Mutating a minibinder against a DUF6795 domain

The target was a DUF6795 domain-containing protein from Gammaproteobacteria.

Target sequence: MAFGKKFVLCSPFSGAALSSNDQPMPGVVIERRWVWGWNGKQGMDTVTTDSNGHFEFPEVIAAAGTAAFLPHEPDIQQVIRAKMPSGELEIWVASKRNYSLNGELDGRPIQVKCYLDREASADGLLWGTCEEK

Starting binder sequence: DEEFDEEEAERLARRVARLMMRRGEREQYRRVFENVDGDDDYFWALAFLRRYYREILEELDPEEARLFKRLLRRHMNRFGRLLARRLREELQ

Modelled complex:
Amino acid sequence: MAFGKKFVLCSPFSGAALSSNDQPMPGVVIERRWVWGWNGKQGMDTVTTDSNGHFEFPEVIAAAGTAAFLPHEPDIQQVIRAKMPSGELEIWVASKRNYSLNGELDGRPIQVKCYLDREASADGLLWGTCEEK
Amino acid sequence: DEEFDEEEAERLARRVARLMMRRGEREQYRRVFENVDGDDDYFWALAFLRRYYREILEELDPEEARLFKRLLRRHMNRFGRLLARRLREELQ
């Protein structure tokens, strides 16, 4: 049986879209895209921030298939962008190196604040404009 | 000051792209870049760069490393666009 084994390609993502003044930014379209390095499969989903600036993405699960027992280094590239009037902004750029739930942040659920009026930066643990809550 | 110098960034992007090509498999890169719009490939280049960031940083000399960190901190997307171009060139 193919079975039973499932991999988490993207963990649930909970975010608050804010200005640098910590004001909610409602009505912003947020796009998540991912690529599974094992086989090149990819996906995309979108959500719109609510009146409090909140948005969520569900987990993405895939059947492991032969990846469950063939040696390889897990890799899921993940990019989340906010569709701003001025252009698109990368709020999250990550390479998930495991198939575990919440493995992006070493087991911590992804709960972040994302600043949509800052430039994306690779200065620290999180690349983009999000910070852990 | 920390303004964006296109010629410096271009040179570093070539260096980084070559280092990345030694770290990953060409087929893995090819699978991703062949299936995305050219306008969107820069953020996949950045995602791959994040995967190998530490190893690449360790191979850069101190001057290159300072520029690399500054470009990623202050000009992530512009550097990502240069990097994507160089990676595509390496794959040809």
């Amino acid at each position: 049986m193919a079975f039973g084994k499932k991999f988490v390609l993207c963990s649930p993502f909970s975010g608050a879209a804010l200005s640098s003044n910590d004001q909610p930014m409602p009505g912003v379209v947020i796009e998540r895209r991912w690529v599974w390095g094992w086989n090149g499969k990819q996906g995309m989903d979108t959500v719109t921030t609510d009146s409090n600036g909140h948005f969520e993405f569900p987990e993405v699960i895939a059947a492991a298939g032969t990846a469950a027992f063939l040696p390889h280094e897990p890799d899921i590239q993940q990019v989340i962008r906010a569709k701003m009037p001025s252009g698109e902004l990368e709020i999250w750029v990550a390479s998930k190196r495991n198939y575990s739930l919440n493995g992006e942040l070493d087991g911590r659920p992804i709960q972040v604040k994302c600043y949509l009026d800052r430039e994306a930066s690779a200065d620290g643990l999180l690349w983009g404009t999000c910070e852990e809550k | 000051d920390e303004e964006f110098d296109e010629e410096e960034a271009e040179r570093l992007a070539r260096r980084v792209a070559r280092l990345m090509m030694r770290r990953g498999e060409r087929e893995q890169y090819r699978r991703v870049f062949e299936n995305v719009d050219g306008d969107d490939d820069y953020f996949w280049a950045l995602a791959f760069l994040r995967r190998y960031y530490r190893e690449i940083l360790e191979e850069l000399d101190p001057e290159e490393a300072r520029l690399f960190k500054r470009l990623l901190r202050r000009h992530m997307n512009r550097f990502g666009r240069l990097l994507a171009r160089r990676l595509r060139e390496e794959l040809q």

Nothing was measured: every structure and outcome here came from computational prediction.

The sequence containing A47G and L49F was predicted to bind far more loosely than the starting design, which remained the baseline. In the binder's third helix, Ala47 had packed against target Gln77, which glycine only grazed, while Phe49 kept the leucine's contact with target Trp127. Glycine removes packing surface and tends to destabilize helices, but either mutation could have been responsible.

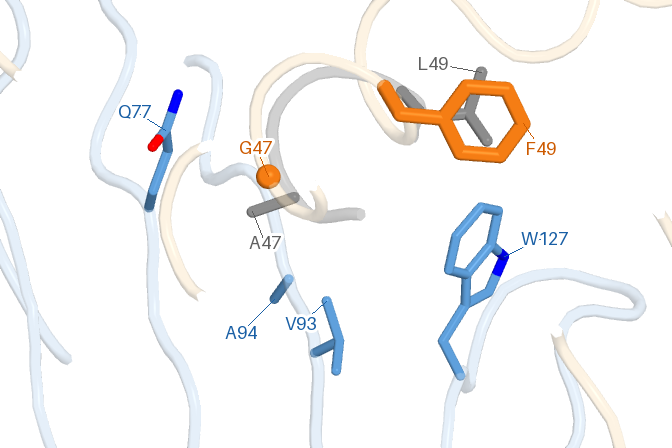
A47G and L49F near target Gln77, Val93, Ala94 and Trp127, with old side chains gray, new ones orange and target residues blue. Here and below, any dashes link polar atoms that lie close in one sampled model; a bond that most other predictions lack is treated as absent in the text.

Modeling suggested that, upon E25Q, the binder gained affinity, and this variant became the baseline. The mutation removed a negative charge from a binder loop, where neither residue touched the target consistently. Elsewhere, binder Val32 gained packing on target Val35, and binder Phe43 on target Glu90, but the contacts offered no direct explanation.

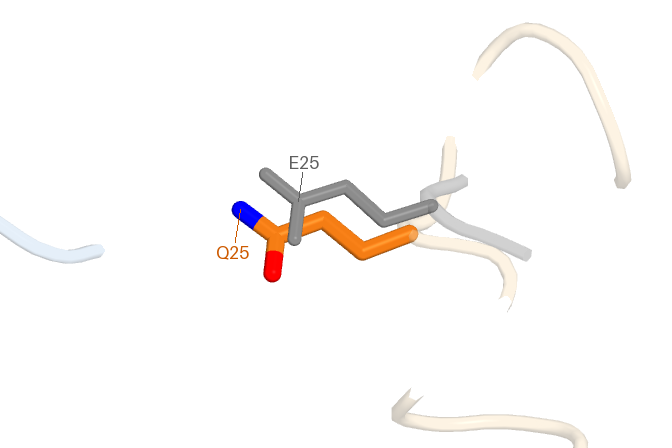
E25Q, with no target residue near enough to draw.

The D40A variant was expected to bind more weakly than the baseline and was set aside. Asp40, in the loop before the binder's third helix, had formed a salt bridge with target Arg81, whereas alanine made no lasting contact. Losing that charge pair was the likely cost.

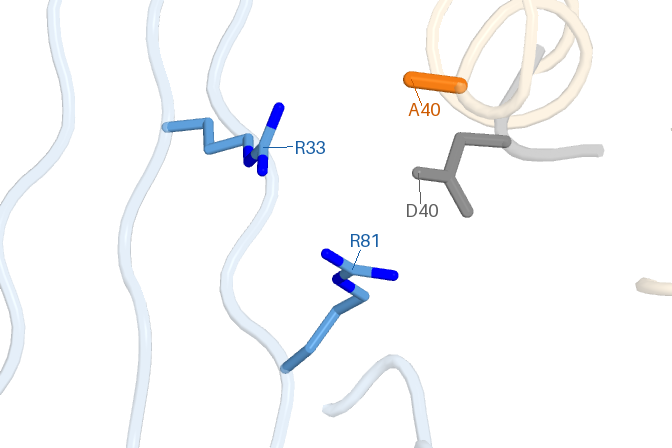
D40A beside target Arg33 and Arg81.

With R51E, the complex was predicted to form far less readily, so the baseline stood. Arg51, in the binder's third helix, had made salt bridges with target Glu73 and Asp75, despite lying near the positive target Arg97. Glutamate paired with Arg97 and hydrogen-bonded to target Ser95, but gave up the original bridges and put a negative charge beside Asp75. The acidic residues apparently mattered more here than the basic one.

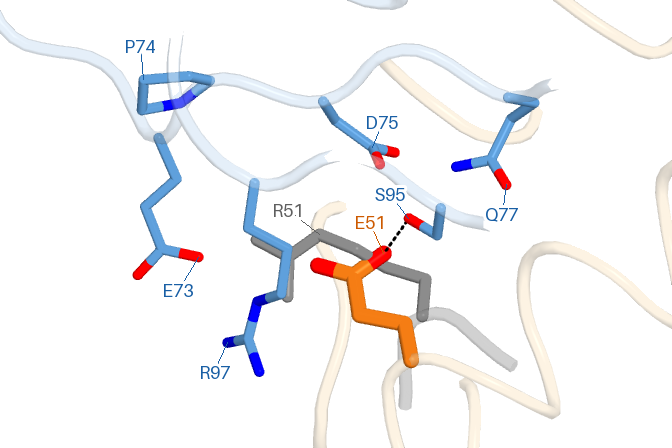
R51E among target Glu73, Asp75, Ser95 and Arg97.

Once F48Y and L49F were made, the modeled interaction was severely undermined, and neither was kept. Both third-helix positions held their packing, on target Gln77 and Trp127 respectively, and Tyr48 added a hydrogen bond to target Asp75. Farther off, binder Arg73 and Met76 lost contacts with target Ser121 and Ala122. L49F had now appeared in two poor variants, which made it suspect, although it was never tested alone.

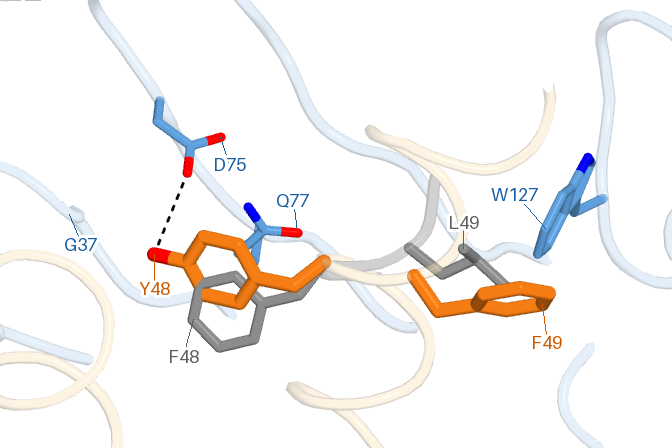
F48Y and L49F with target Asp75, Gln77 and Trp127.

The variant with R31V and R50V was predicted to lower affinity sharply and was dropped. Arg31, in the binder's second helix, had hydrogen-bonded to the backbone of target Gly37 and Trp38. Arg50, in the third, had bonded to the backbone of target Leu125 and packed on target Ala94 and Trp127. Valine's short, nonpolar side chain cannot make such bonds, but the variant could not be placed reliably on the target, and the two effects could not be separated.

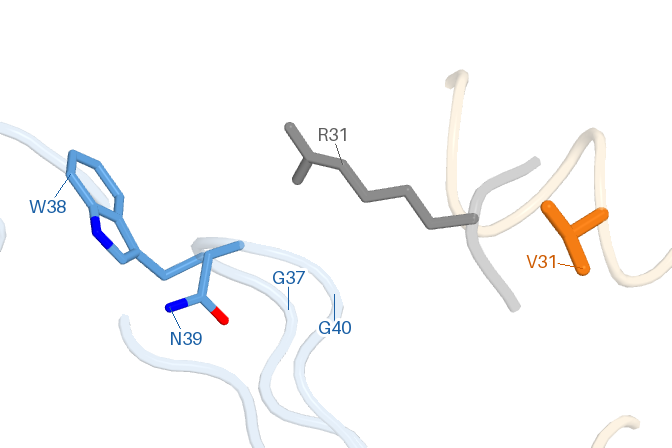
R31V laid onto the baseline's pose, near target Gly37, Trp38, Asn39 and Gly40.

The sequence containing F43Q and R51N was predicted to bind far more loosely and was not retained. Again, no trustworthy binding arrangement emerged. Binder Phe43, in the third helix, had packed on target Val79, Arg81 and Glu90. Neutral asparagine could not replace the salt bridges of binder Arg51, an explanation consistent with R51E, though F43Q may also have contributed.

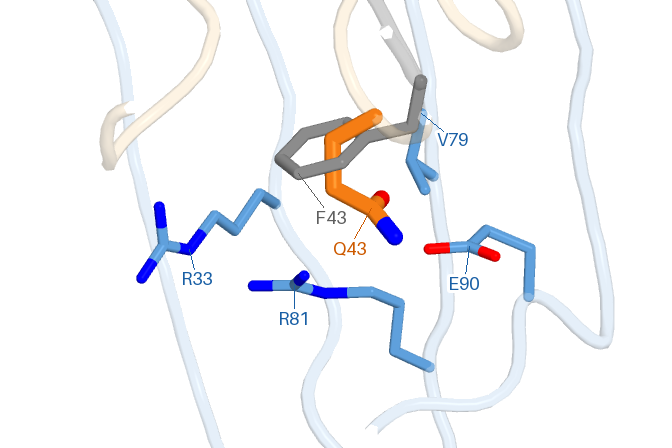
F43Q laid onto the baseline's pose, near target Arg33, Val79, Arg81 and Glu90.

Modeling suggested that, upon Y53W, the binder lost affinity, leaving the baseline unchanged. Both tyrosine and tryptophan at this third-helix position packed against target Trp127. The larger ring found no new partner, and the contacts did not reveal why it fared worse.

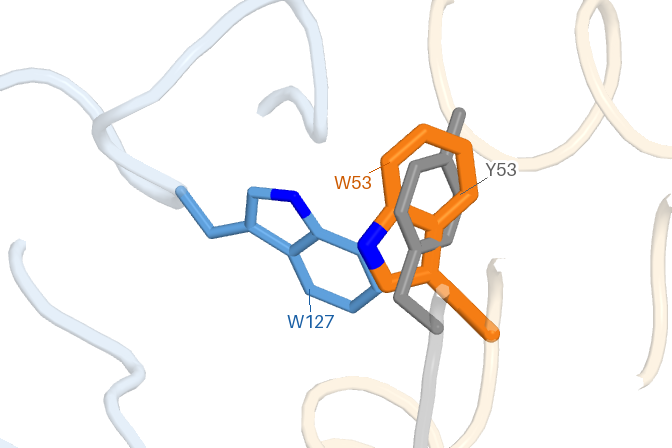
Y53W against target Trp127.

The variant combining A47V and M76P was expected to bind much more weakly and was discarded. Its position on the target was uncertain. Binder Ala47 had rested on target Gln77, and Met76, in the binder's fifth helix, on the target loop from Ala120 to Ala122. Branched valine might have crowded the first site, or proline, which lacks a backbone amide hydrogen, might have distorted the helix at the second.

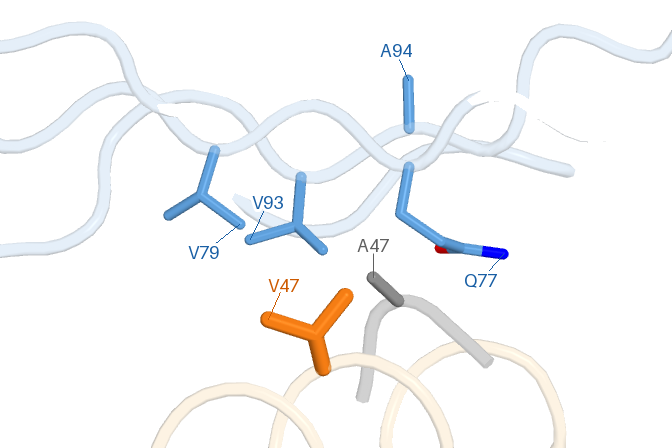
A47V near target Gln77, Val79, Val93 and Ala94.

With M76F, the complex was predicted to form more readily, giving a new baseline. Phenylalanine kept the methionine's packing on target Ala120, Ser121 and Ala122 and also reached target Val93 and Trp127. The rigid ring probably filled this largely nonpolar site better, outweighing losses elsewhere, such as the hydrogen bond from binder Asn77 to target Glu90.

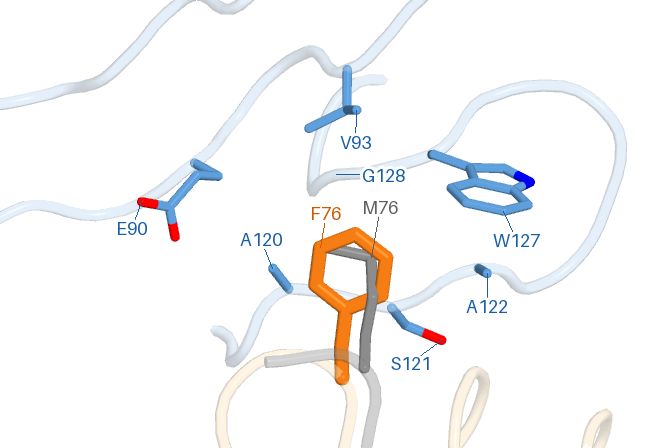
M76F among target Val93, Ala120, Ser121, Ala122 and Trp127.

Once F76Y was made, the predicted interaction weakened, so phenylalanine stayed. The added hydroxyl hydrogen-bonded to target Glu90, but the ring lost contact with target Val93, and binder Tyr42 lost both its hydrogen bond and its packing with Glu90. The new bond seemed to displace an existing one while sacrificing nonpolar contact.

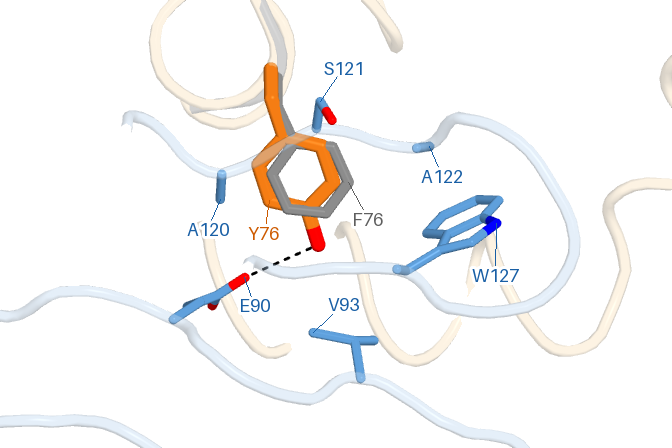
F76Y with target Glu90, Val93, Ala122 and Trp127.

Variant Q28T was predicted to leave affinity about the same and was not carried forward. In this baseline, Gln28 of the binder's second helix only brushed target Gly37 and Asp75, and threonine brushed Gly37 alone. There was presumably little to lose by shortening the side chain.

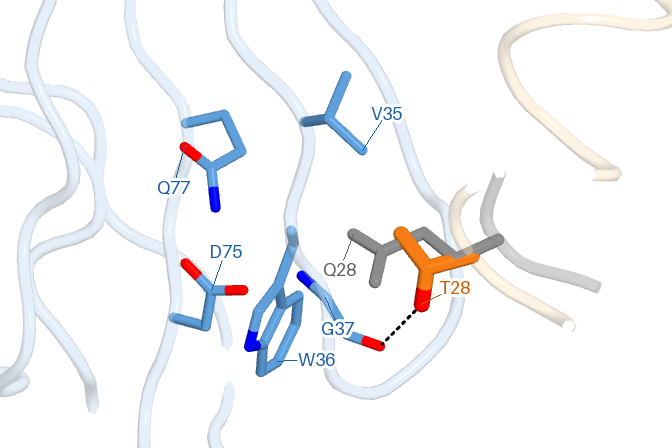
Q28T near target Gly37 and Asp75.

The sequence containing N77H was predicted to bind more loosely, and the baseline held. Asn77, in the binder's fifth helix, had lightly touched target Glu90 and Ala120, while histidine had no stable partner. A salt bridge between binder Glu55 and target Arg97 also disappeared, but other contacts formed, leaving the cause unclear.

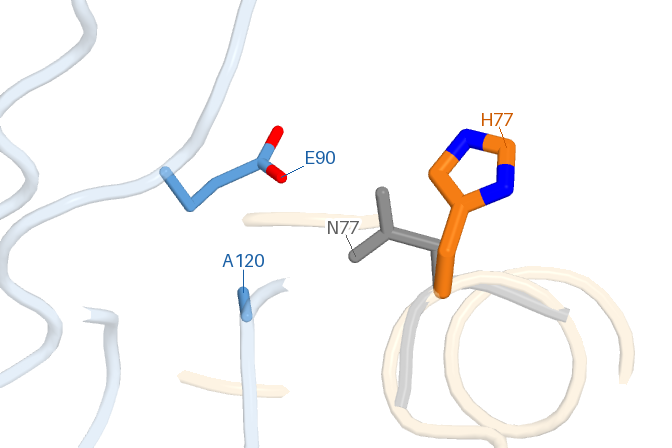
N77H near target Glu90 and Ala120.

Modeling suggested that, upon Y42H, the binder lost much of its affinity, and the mutation was rejected. Tyr42, early in the binder's third helix, had both hydrogen-bonded to target Glu90 and packed against it. Histidine kept a hydrogen bond but not the packing. As with F76Y, a bond to Glu90 did not seem to make up for losing the tyrosine's close fit.

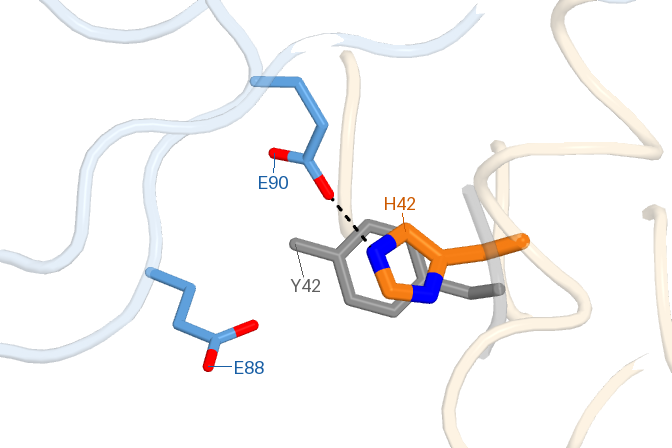
Y42H beside target Glu88 and Glu90.

The variant combining F43P and R50Q was expected to bind more tightly and became the baseline. Binder Pro43 still packed on target Val79 and Glu90, though no longer on Arg33 or Arg81. Binder Gln50 stayed against target Trp127 and hydrogen-bonded to the backbone of target Ser95 instead of Leu125. Binder Arg31 also gained bonds to the backbone of target Gly37 and Trp38. Proline is often tolerated near the start of a helix, which may have helped here, but neither mutation could be credited alone.

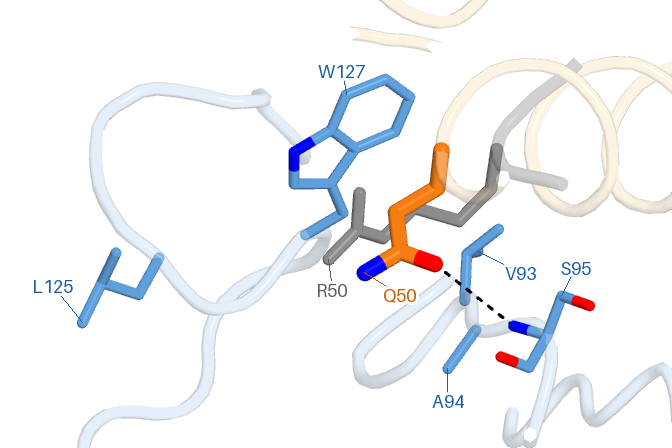
R50Q with target Ala94, Ser95, Leu125 and Trp127.

With V32E and L72Q, the complex was predicted to form far less readily, and both were dropped. In the binder's second helix, Glu32 still packed on target Val35 and traded packing on target Gln77 for a hydrogen bond, but brought its charge near target Asp75. In the fourth helix, Gln72 kept a backbone hydrogen bond to target Ala122 but lost the leucine's packing on Ala122 and target Trp127. Repulsion, lost nonpolar contact or both could have explained the result.

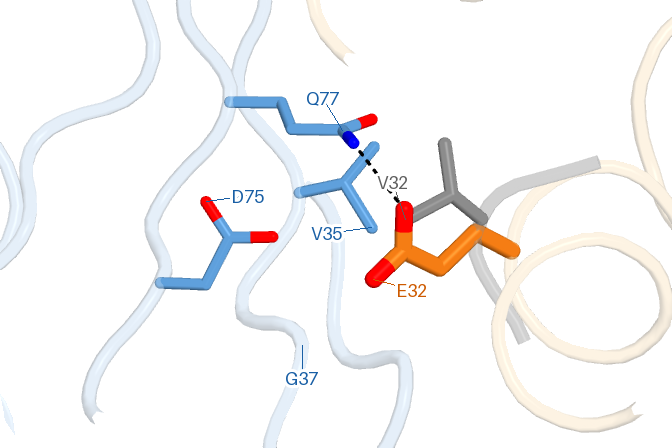
V32E near target Val35, Asp75 and Gln77.

The best design carried E25Q, F43P, R50Q and M76F. It was predicted to bind far better than the starting design, with a confidently modeled interface.

Final binder sequence: DEEFDEEEAERLARRVARLMMRRGQREQYRRVFENVDGDDDYPWALAFLQRYYREILEELDPEEARLFKRLLRRHFNRFGRLLARRLREELQ

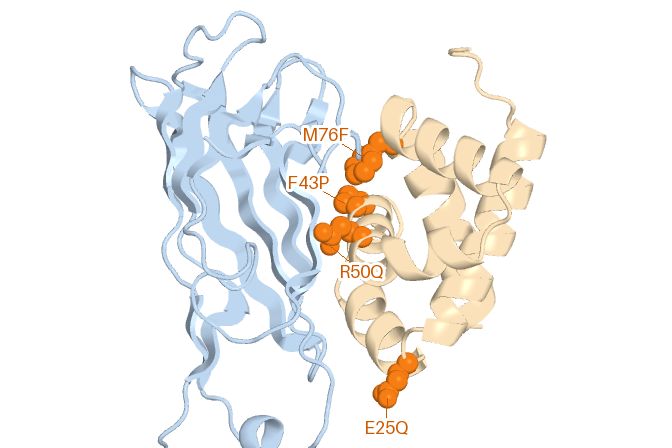
The final complex, with the target pale blue, the binder pale orange and the side chains that differ from the start as orange spheres.

The predictions favored a binder anchored on its third helix, with complementary charges: Arg51 facing target Glu73 and Asp75, and Asp40 facing target Arg81. They also favored Tyr42 lying against target Glu90, and a nonpolar ring at binder position 76 reaching target Val93, Trp127 and the loop from Ala120 to Ala122. Binder Leu49, Gln50, Tyr53 and Leu72 completed the packing around Trp127. Binder Trp44 covered target Arg33, Trp34, Val35, Gln77 and Val79, although it was never varied.

Less certainly, because these positions changed only in pairs, the predictions favored a small alanine at binder position 47, nonpolar side chains at 32, 48 and 72, Arg31 bonding to the target's backbone, and Pro43 together with Gln50. Gln25 was preferred without an evident contact. The changes to avoid were placing acids near target Asp75, removing the Asp40 charge, enlarging Tyr53, putting histidine at binder position 42 or 77, and trading established packing for a new hydrogen bond.